Researcher: The target is a DUF3783 domain-containing protein from an unclassified Mesotoga, possibly a single domain of it: MSTFELQRAVLLHCDEAATEVLRKSFKDTTVIDCRGLENLTLKEILNSECPKKEAPLTSGEVLCYVIFSGFENSYIGQIIKQIRQYLGRDLVFATTTESNMNWKMSDLLSELAEEHNYFVKARREKLDG

The starting design is a 63-residue minibinder: GPKERFEFFFAYEPPKGRVYFLNFEEILTEEQARELAEDIIREAKEYFGSKVLEAELTLLPPQ

Predicted starting complex, target first:
């Protein structure tokens, strides 16, 4: 029996309430709460049995990050649409790739926030027109 | 044109090899919805240097 535990995983960086809901949504998948792991690379997080957590970068941030590892994009699209309907809040979705596995979580979150905020701003400007 | 409910779904791959997903709904005219989708695609390509993997604009049924 080959092990598939690390073939599909969901990395979460969310507040406690959203984490609880999302963890239940992914019962058959490894879910990793990445709060306190911001200085680790994605590869370290996915391959570590007991990653050492630091004080999380808590701030009352609005953004909730959901990062898929090992999922097909079409399946992710279906999941995203369902999650958005359930939680009714802005979420930031992305994947791991071979290229970003060596990124620190903090760097990935920063890039994701920049892209999210850019498109939110662009969308608002079009709606105000 | 009349404003209707549209669903937008995009998947982008920036040069650093990660995929982002953008999914939202807006109430817009068809012309405005198409223009917004085109703007998002253009910005993903030009500002972020991304390859656009999926781009869907769907007219949703009335509530």
């Amino acid at each position: 029996m080959s092990t598939f535990e690390l073939q599909r995983a969901v990395l979460l960086h969310c507040d406690e309430a959203a984490t609880e809901v999302l963890r239940k949504s992914f019962k058959d998948t490894t879910v990793i709460d990445c709060r306190g792991l911001e200085n680790l690379t994605l590869k370290e997080i996915l391959n570590s049995e007991c990653p050492k957590k630091e004080a999380p970068l808590t701030s009352g941030e609005v953004l909730c990050y959901v990062i898929f590892s090992g999922f097909e994009n079409s399946y992710i699209g279906q999941i995203i649409k369902q999650i958005r309907q359930y939680l009714g809040r802005d979420l930031v979705f992305a994947t791991t790739t071979e290229s970003n596995m060596n990124w620190k979580m903090s760097d990935l979150l920063s890039e994701l926030a920049e892209e999210h905020n850019y498109f939110v701003k662009a969308r608002r400007e079009k709606l105000d027109g | 044109g009349p404003k209707e409910r549209f669903e937008f779904f995009f998947a982008y791959e920036p040069p650093k090899g990660r995929v982002y997903f953008l999914n939202f709904e807006e109430i817009l005219t068809e012309e405005q919805a198409r223009e917004l989708a085109e703007d998002i695609i253009r910005e993903a390509k030009e500002y972020f240097g991304s390859k656009v993997l999926e781009a869907e604009l769907t007219l949703l049924p009335p509530q």

How does it sit?

Modeller: Its second strand pairs with a target strand, binder Val19 and Phe21 making backbone hydrogen bonds to target Thr95 and Phe93. Its helix lies against the target's helical stretch from Tyr118 to Lys126. Residues we mention from Asn73 upward are the target's, and lower numbers are the binder's. All structures and binding effects here are computed, so they are plausible estimates rather than measurements.

Researcher: What does Phe21Glu do, in the pairing strand?

Modeller: Predicted binding is about unchanged, so the starting design remains the current lead. Phenylalanine rests against Ile76, Ile80 and Phe93 through Thr95. With glutamate the binder shifts, Val19 loses its pairing, and the new residue hydrogen-bonds to His116 and touches Phe119. The rearrangement may compensate, so this does not show that the original nonpolar site accepts a charge.

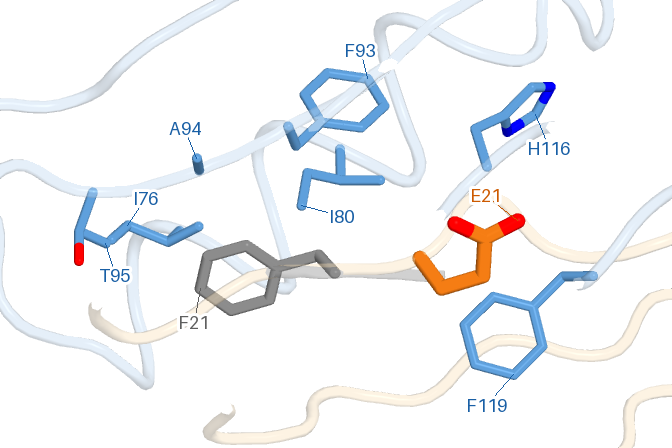
Phe21Glu, with the old side chain gray, the new one orange, and target residues including Ile80, Phe93 and His116 blue. In every panel, a dashed line is a polar contact in that particular model; the discussion ignores those that don't recur across predictions.

Researcher: And Arg18Asn, earlier in that strand?

Modeller: Computed binding goes up, and the substitution is kept. Arginine's salt bridges to Glu111 and Glu115 give way to a hydrogen bond with Asn100 and packing against Trp103. A short, neutral amide seems to fit here better than a long, charged chain.

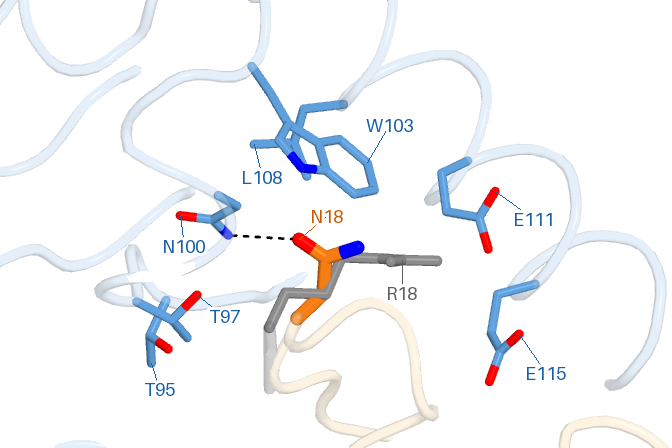
Arg18Asn with target Asn100, Trp103, Glu111 and Glu115.

Researcher: How does Leu36Asp fare in the helix?

Modeller: Predicted binding is reduced, so leucine stays. It lies against Arg123 and Lys126, whereas aspartate forms a salt bridge with Arg123 but loses Lys126. The hydrocarbon stems of these basic residues probably favor a nonpolar neighbor.

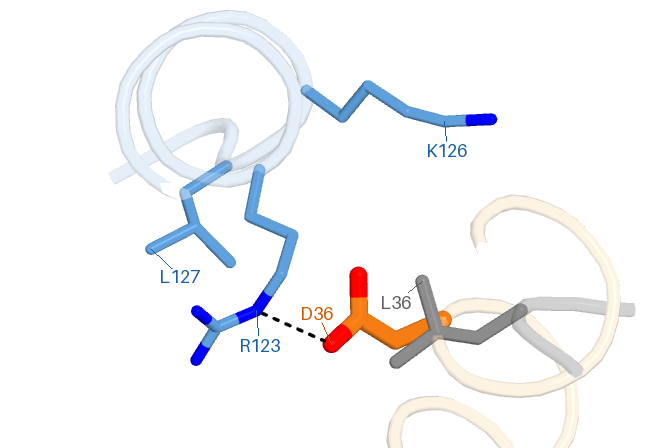
Leu36Asp with target Arg123, Lys126 and Leu127.

Researcher: What about Phe24Glu, in the second strand?

Modeller: Computed binding goes down, and the substitution is dropped. Both side chains touch Arg123, and glutamate adds a salt bridge. That apparently cannot replace the broad surface an aromatic ring offers arginine.

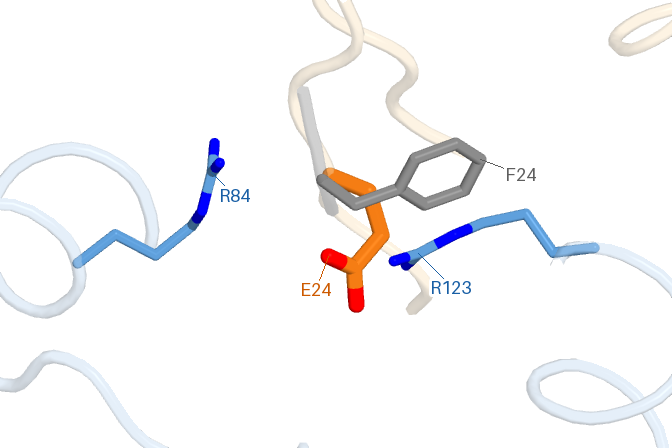
Phe24Glu with target Arg84 and Arg123.

Researcher: What happens with Lys16Arg, in the loop before that strand?

Modeller: Predicted binding is essentially unchanged, and lysine stays. Arginine preserves the Glu111 salt bridge, the Trp103 contact and the backbone hydrogen bond to Ser99, so either long, positive side chain appears to serve.

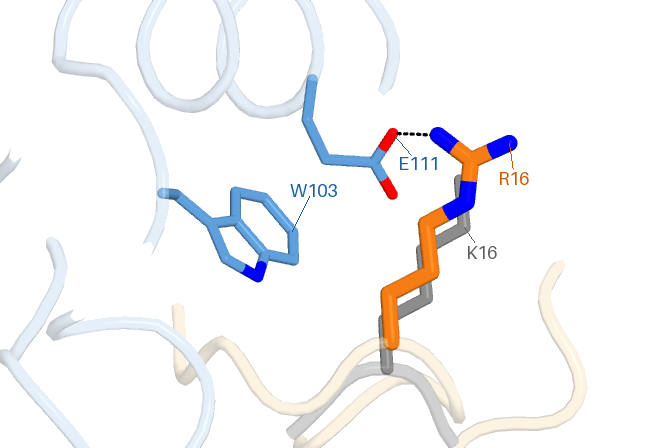
Lys16Arg with target Trp103 and Glu111.

Researcher: And Pro14Asn, in the first strand?

Modeller: This step improves predicted binding and gives a new current lead. Proline has no lasting target contact, while asparagine hydrogen-bonds to Glu115. That bond, or a less constrained backbone, may outweigh the loss of Lys16's backbone bond to Ser99.

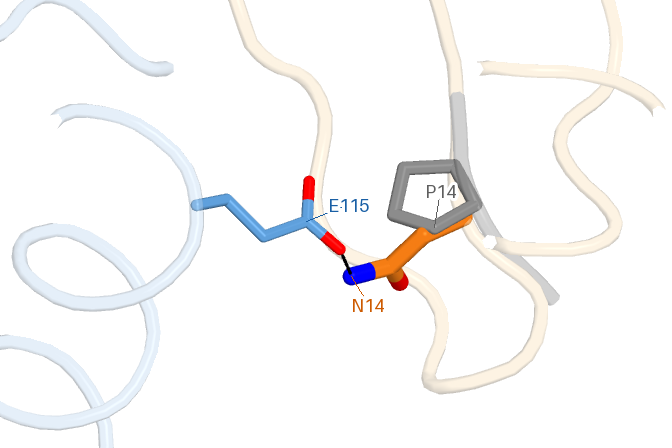
Pro14Asn with target Glu115.

Researcher: What does Phe8Leu do in the same strand?

Modeller: Computed binding holds about level, so phenylalanine remains. Neither residue consistently reaches the target. Elsewhere, Phe9 gains contact with Lys81 and Glu43 a hydrogen bond to Tyr118, without evident benefit.

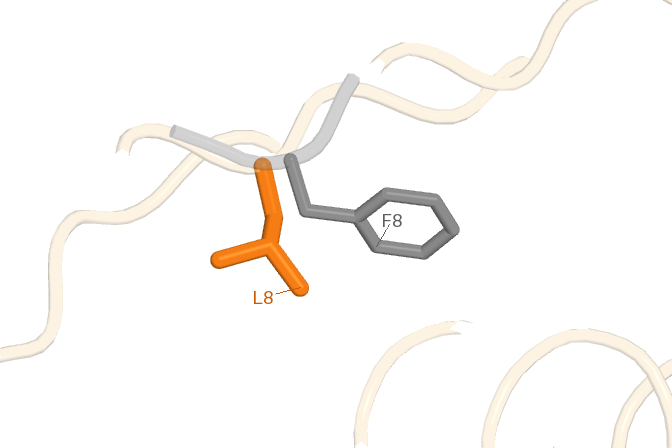
Phe8Leu, with no target residue near enough to show.

Researcher: How about Tyr47His, in the helix?

Modeller: Predicted binding is improved, and histidine is carried forward. Both rings rest against Tyr118, and binder Glu43 gains a hydrogen bond to that residue. The smaller ring may fit more comfortably, but the same bond appears with Phe8Leu, so the contacts do not fully explain the gain.

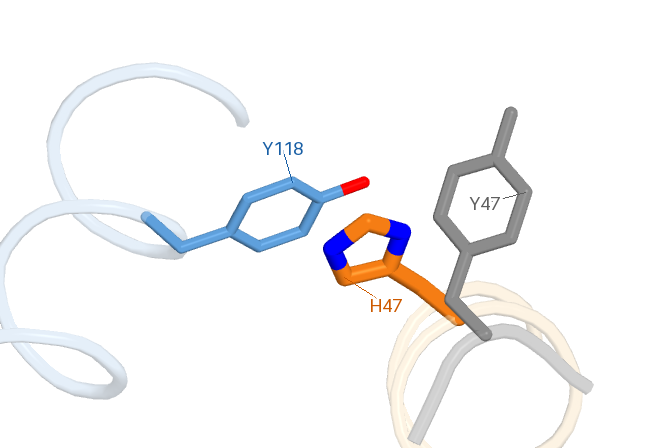
Tyr47His with target Tyr118.

Researcher: What comes of Phe24Leu?

Modeller: It reduces predicted binding, and Phe24 stays. Leucine still touches Arg123, but binder Glu7 and Glu25 lose their salt bridges to Arg84, even as Asn23 gains a backbone bond there. Taken with the glutamate variant, this suggests that the flat ring matters beyond simply being nonpolar.

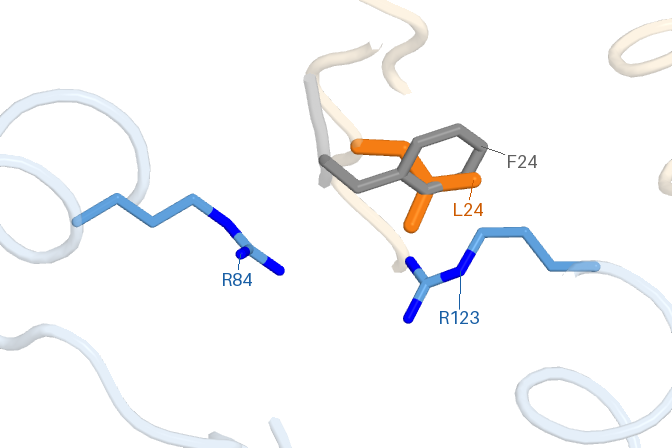
Phe24Leu with target Arg84 and Arg123.

Researcher: And Glu35Ile, in the helix?

Modeller: There is little change in computed binding, so the current lead stands. Glutamate only grazes Lys126 in this design, and isoleucine makes no persistent contact. The position looks peripheral.

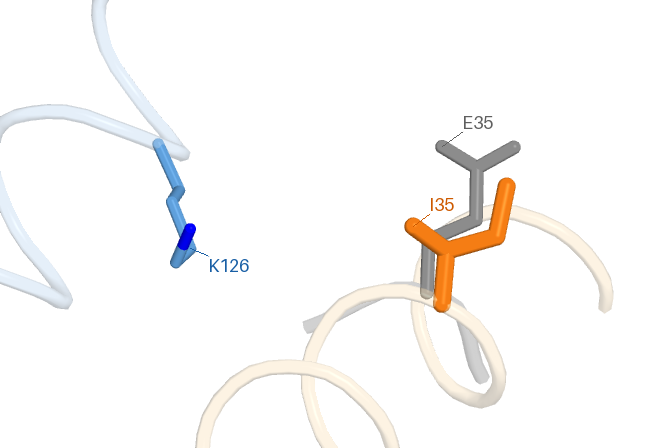
Glu35Ile with target Lys126.

Researcher: What about Gly17Tyr, where the second strand begins?

Modeller: Computed binding goes down sharply, and glycine is retained. The backbone hydrogen bond to Thr97 survives and tyrosine reaches Ser99, but Val19 loses contact with Thr97. Those modest changes hardly explain so large a drop. The ring may crowd the paired strands, or the backbone may need glycine's freedom to bend.

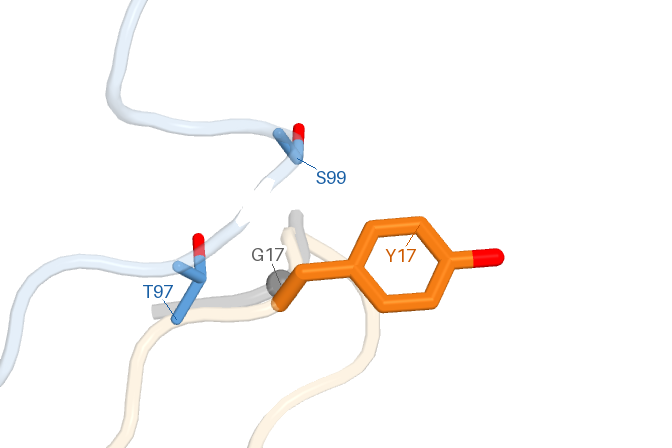
Gly17Tyr with target Thr97 and Ser99.

Researcher: How does Phe21Tyr compare with the current lead?

Modeller: Predicted binding is about the same, and phenylalanine stays. Tyrosine keeps the backbone pairing with Phe93 and the packing around Ile76 and Ile80, though it no longer touches Asn73. The site seems to tolerate a hydroxyl without rewarding it.

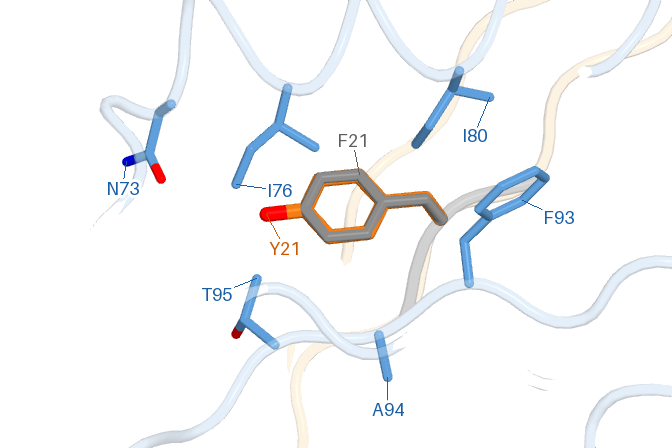
Phe21Tyr with target Asn73, Ile76, Ile80 and Phe93.

Researcher: And Lys16Asn, back in the loop?

Modeller: Computed binding barely moves, so the substitution is not adopted. Asparagine stays against Trp103 and replaces the Glu111 salt bridge with a hydrogen bond. A positive charge therefore looks optional here.

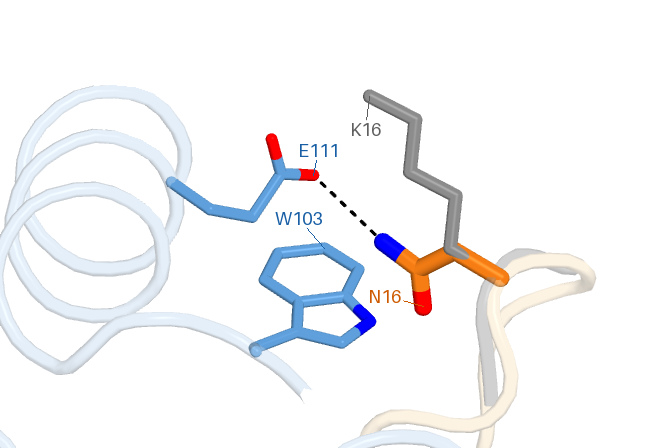
Lys16Asn with target Trp103 and Glu111.

Researcher: What does Asn23His do in the second strand?

Modeller: It leaves predicted binding roughly unchanged, and asparagine remains. Either residue touches Ile80 and hydrogen-bonds to Arg84. The salt bridges from Glu7 and Glu25 to Arg84 disappear, which suggests that their loss alone does not explain the Phe24Leu result.

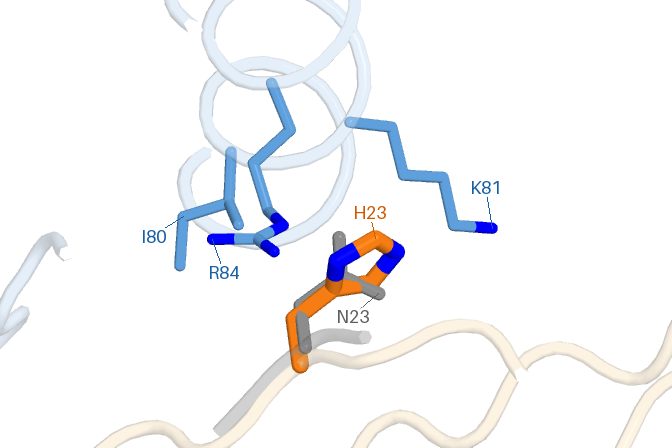
Asn23His with target Ile80, Lys81 and Arg84.

Researcher: And Ile41Val, in the helix?

Modeller: Computed binding stays about level, and isoleucine is kept. Neither side chain has a stable target contact, so removing a carbon presumably leaves the interface undisturbed.

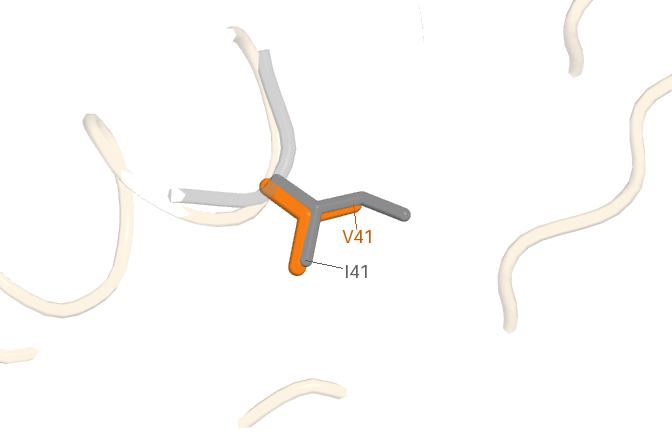
Ile41Val, with no target residue near enough to show.

Researcher: What happens with Leu36Tyr?

Modeller: Predicted binding is reduced, and leucine stays. Both residues meet Arg123, Lys126 and Leu127, so the contacts offer no clear cause. Tyrosine's polar hydroxyl may be poorly accommodated in this patch.

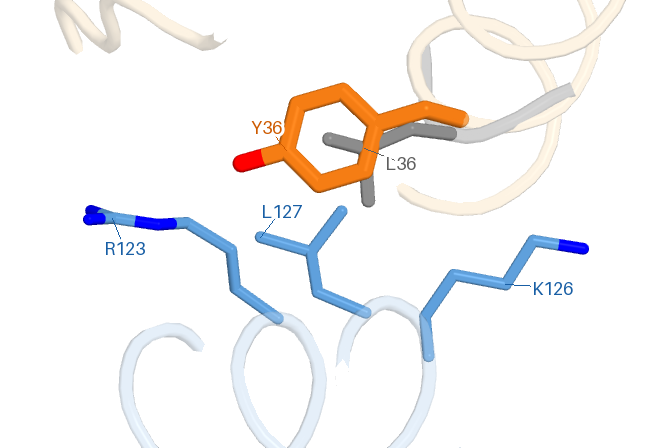
Leu36Tyr with target Arg123, Lys126 and Leu127.

Researcher: How about Tyr12Phe, in the first strand?

Modeller: Computed binding goes up, making this the current lead. The ring stays against Phe119 but gives up its contact and hydrogen bond with Glu115, and Asn14 also loses its bond there. Meanwhile, Tyr20 trades Leu112 for Val92 and hydrogen-bonds to His116, and Asn18 regains contact with Trp103. Removing the hydroxyl may let these neighbors settle more favorably.

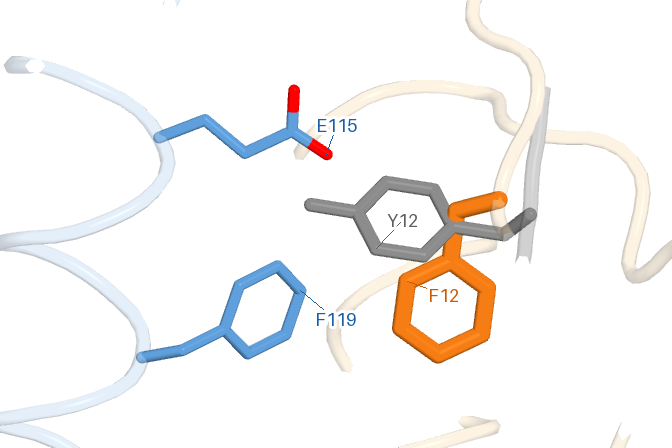
Tyr12Phe with target Glu115 and Phe119.

Researcher: And Leu36Phe?

Modeller: Predicted binding is effectively unchanged, so leucine remains. Phenylalanine keeps the contacts with Arg123, Lys126 and Leu127, although binder Leu28 loses Leu127. Since a ring is tolerated, tyrosine's penalty more likely comes from its hydroxyl than its bulk.

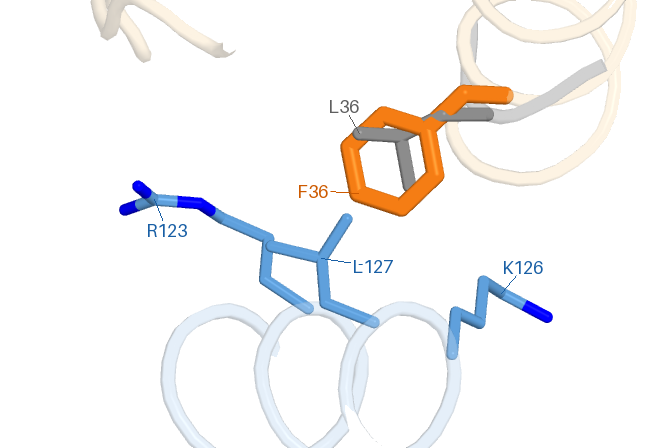
Leu36Phe with target Arg123, Lys126 and Leu127.

Researcher: Which design ranks highest overall?

Modeller: The one carrying Tyr12Phe + Pro14Asn + Arg18Asn + Tyr47His. Its predicted binding is greatly improved over the start, and its interface is modelled with confidence: GPKERFEFFFAFENPKGNVYFLNFEEILTEEQARELAEDIIREAKEHFGSKVLEAELTLLPPQ

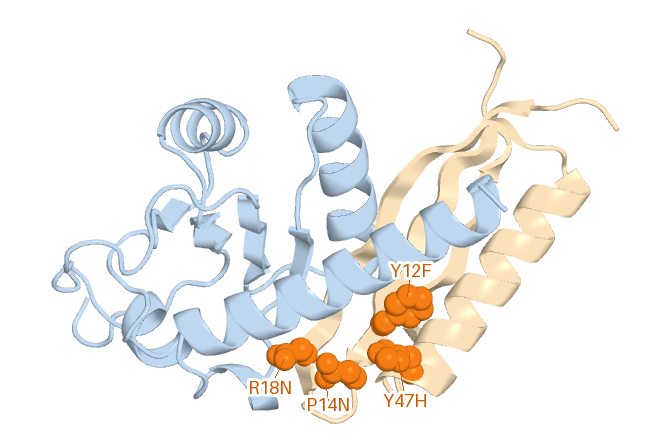
The final complex, with the target pale blue, the binder pale orange and the substituted side chains as orange spheres.

Researcher: What does this target want from a binder?

Modeller: The predictions favor a strand that pairs with target Phe93 and Thr95 through binder Phe21 and Val19, with glycine at position 17 and a compact amide at 18 facing Asn100 and Trp103. In this pose, either phenylalanine or tyrosine at 21 covers Ile76 and Ile80. Target Phe119 gathers a largely nonpolar cluster, including binder Phe12, Tyr20, Leu22, Ile40 and Phe48.

Around Arg123, they favor phenylalanine at 24 and leucine or phenylalanine at 36. Histidine is preferred to tyrosine at 47, beside Tyr118, and asparagine to proline at 14, although its hydrogen bond does not persist. Positions 16 and 23 accept the polar alternatives tried, while the substitutions at 8, 35 and 41 matter little.

Above all, the predictions argue against a bulky residue like tyrosine at 17. They also disfavor losing the ring at 24, a ring hydroxyl at 12 or 36, and acids at 24 or 36, where computed binding goes down despite a new salt bridge to Arg123.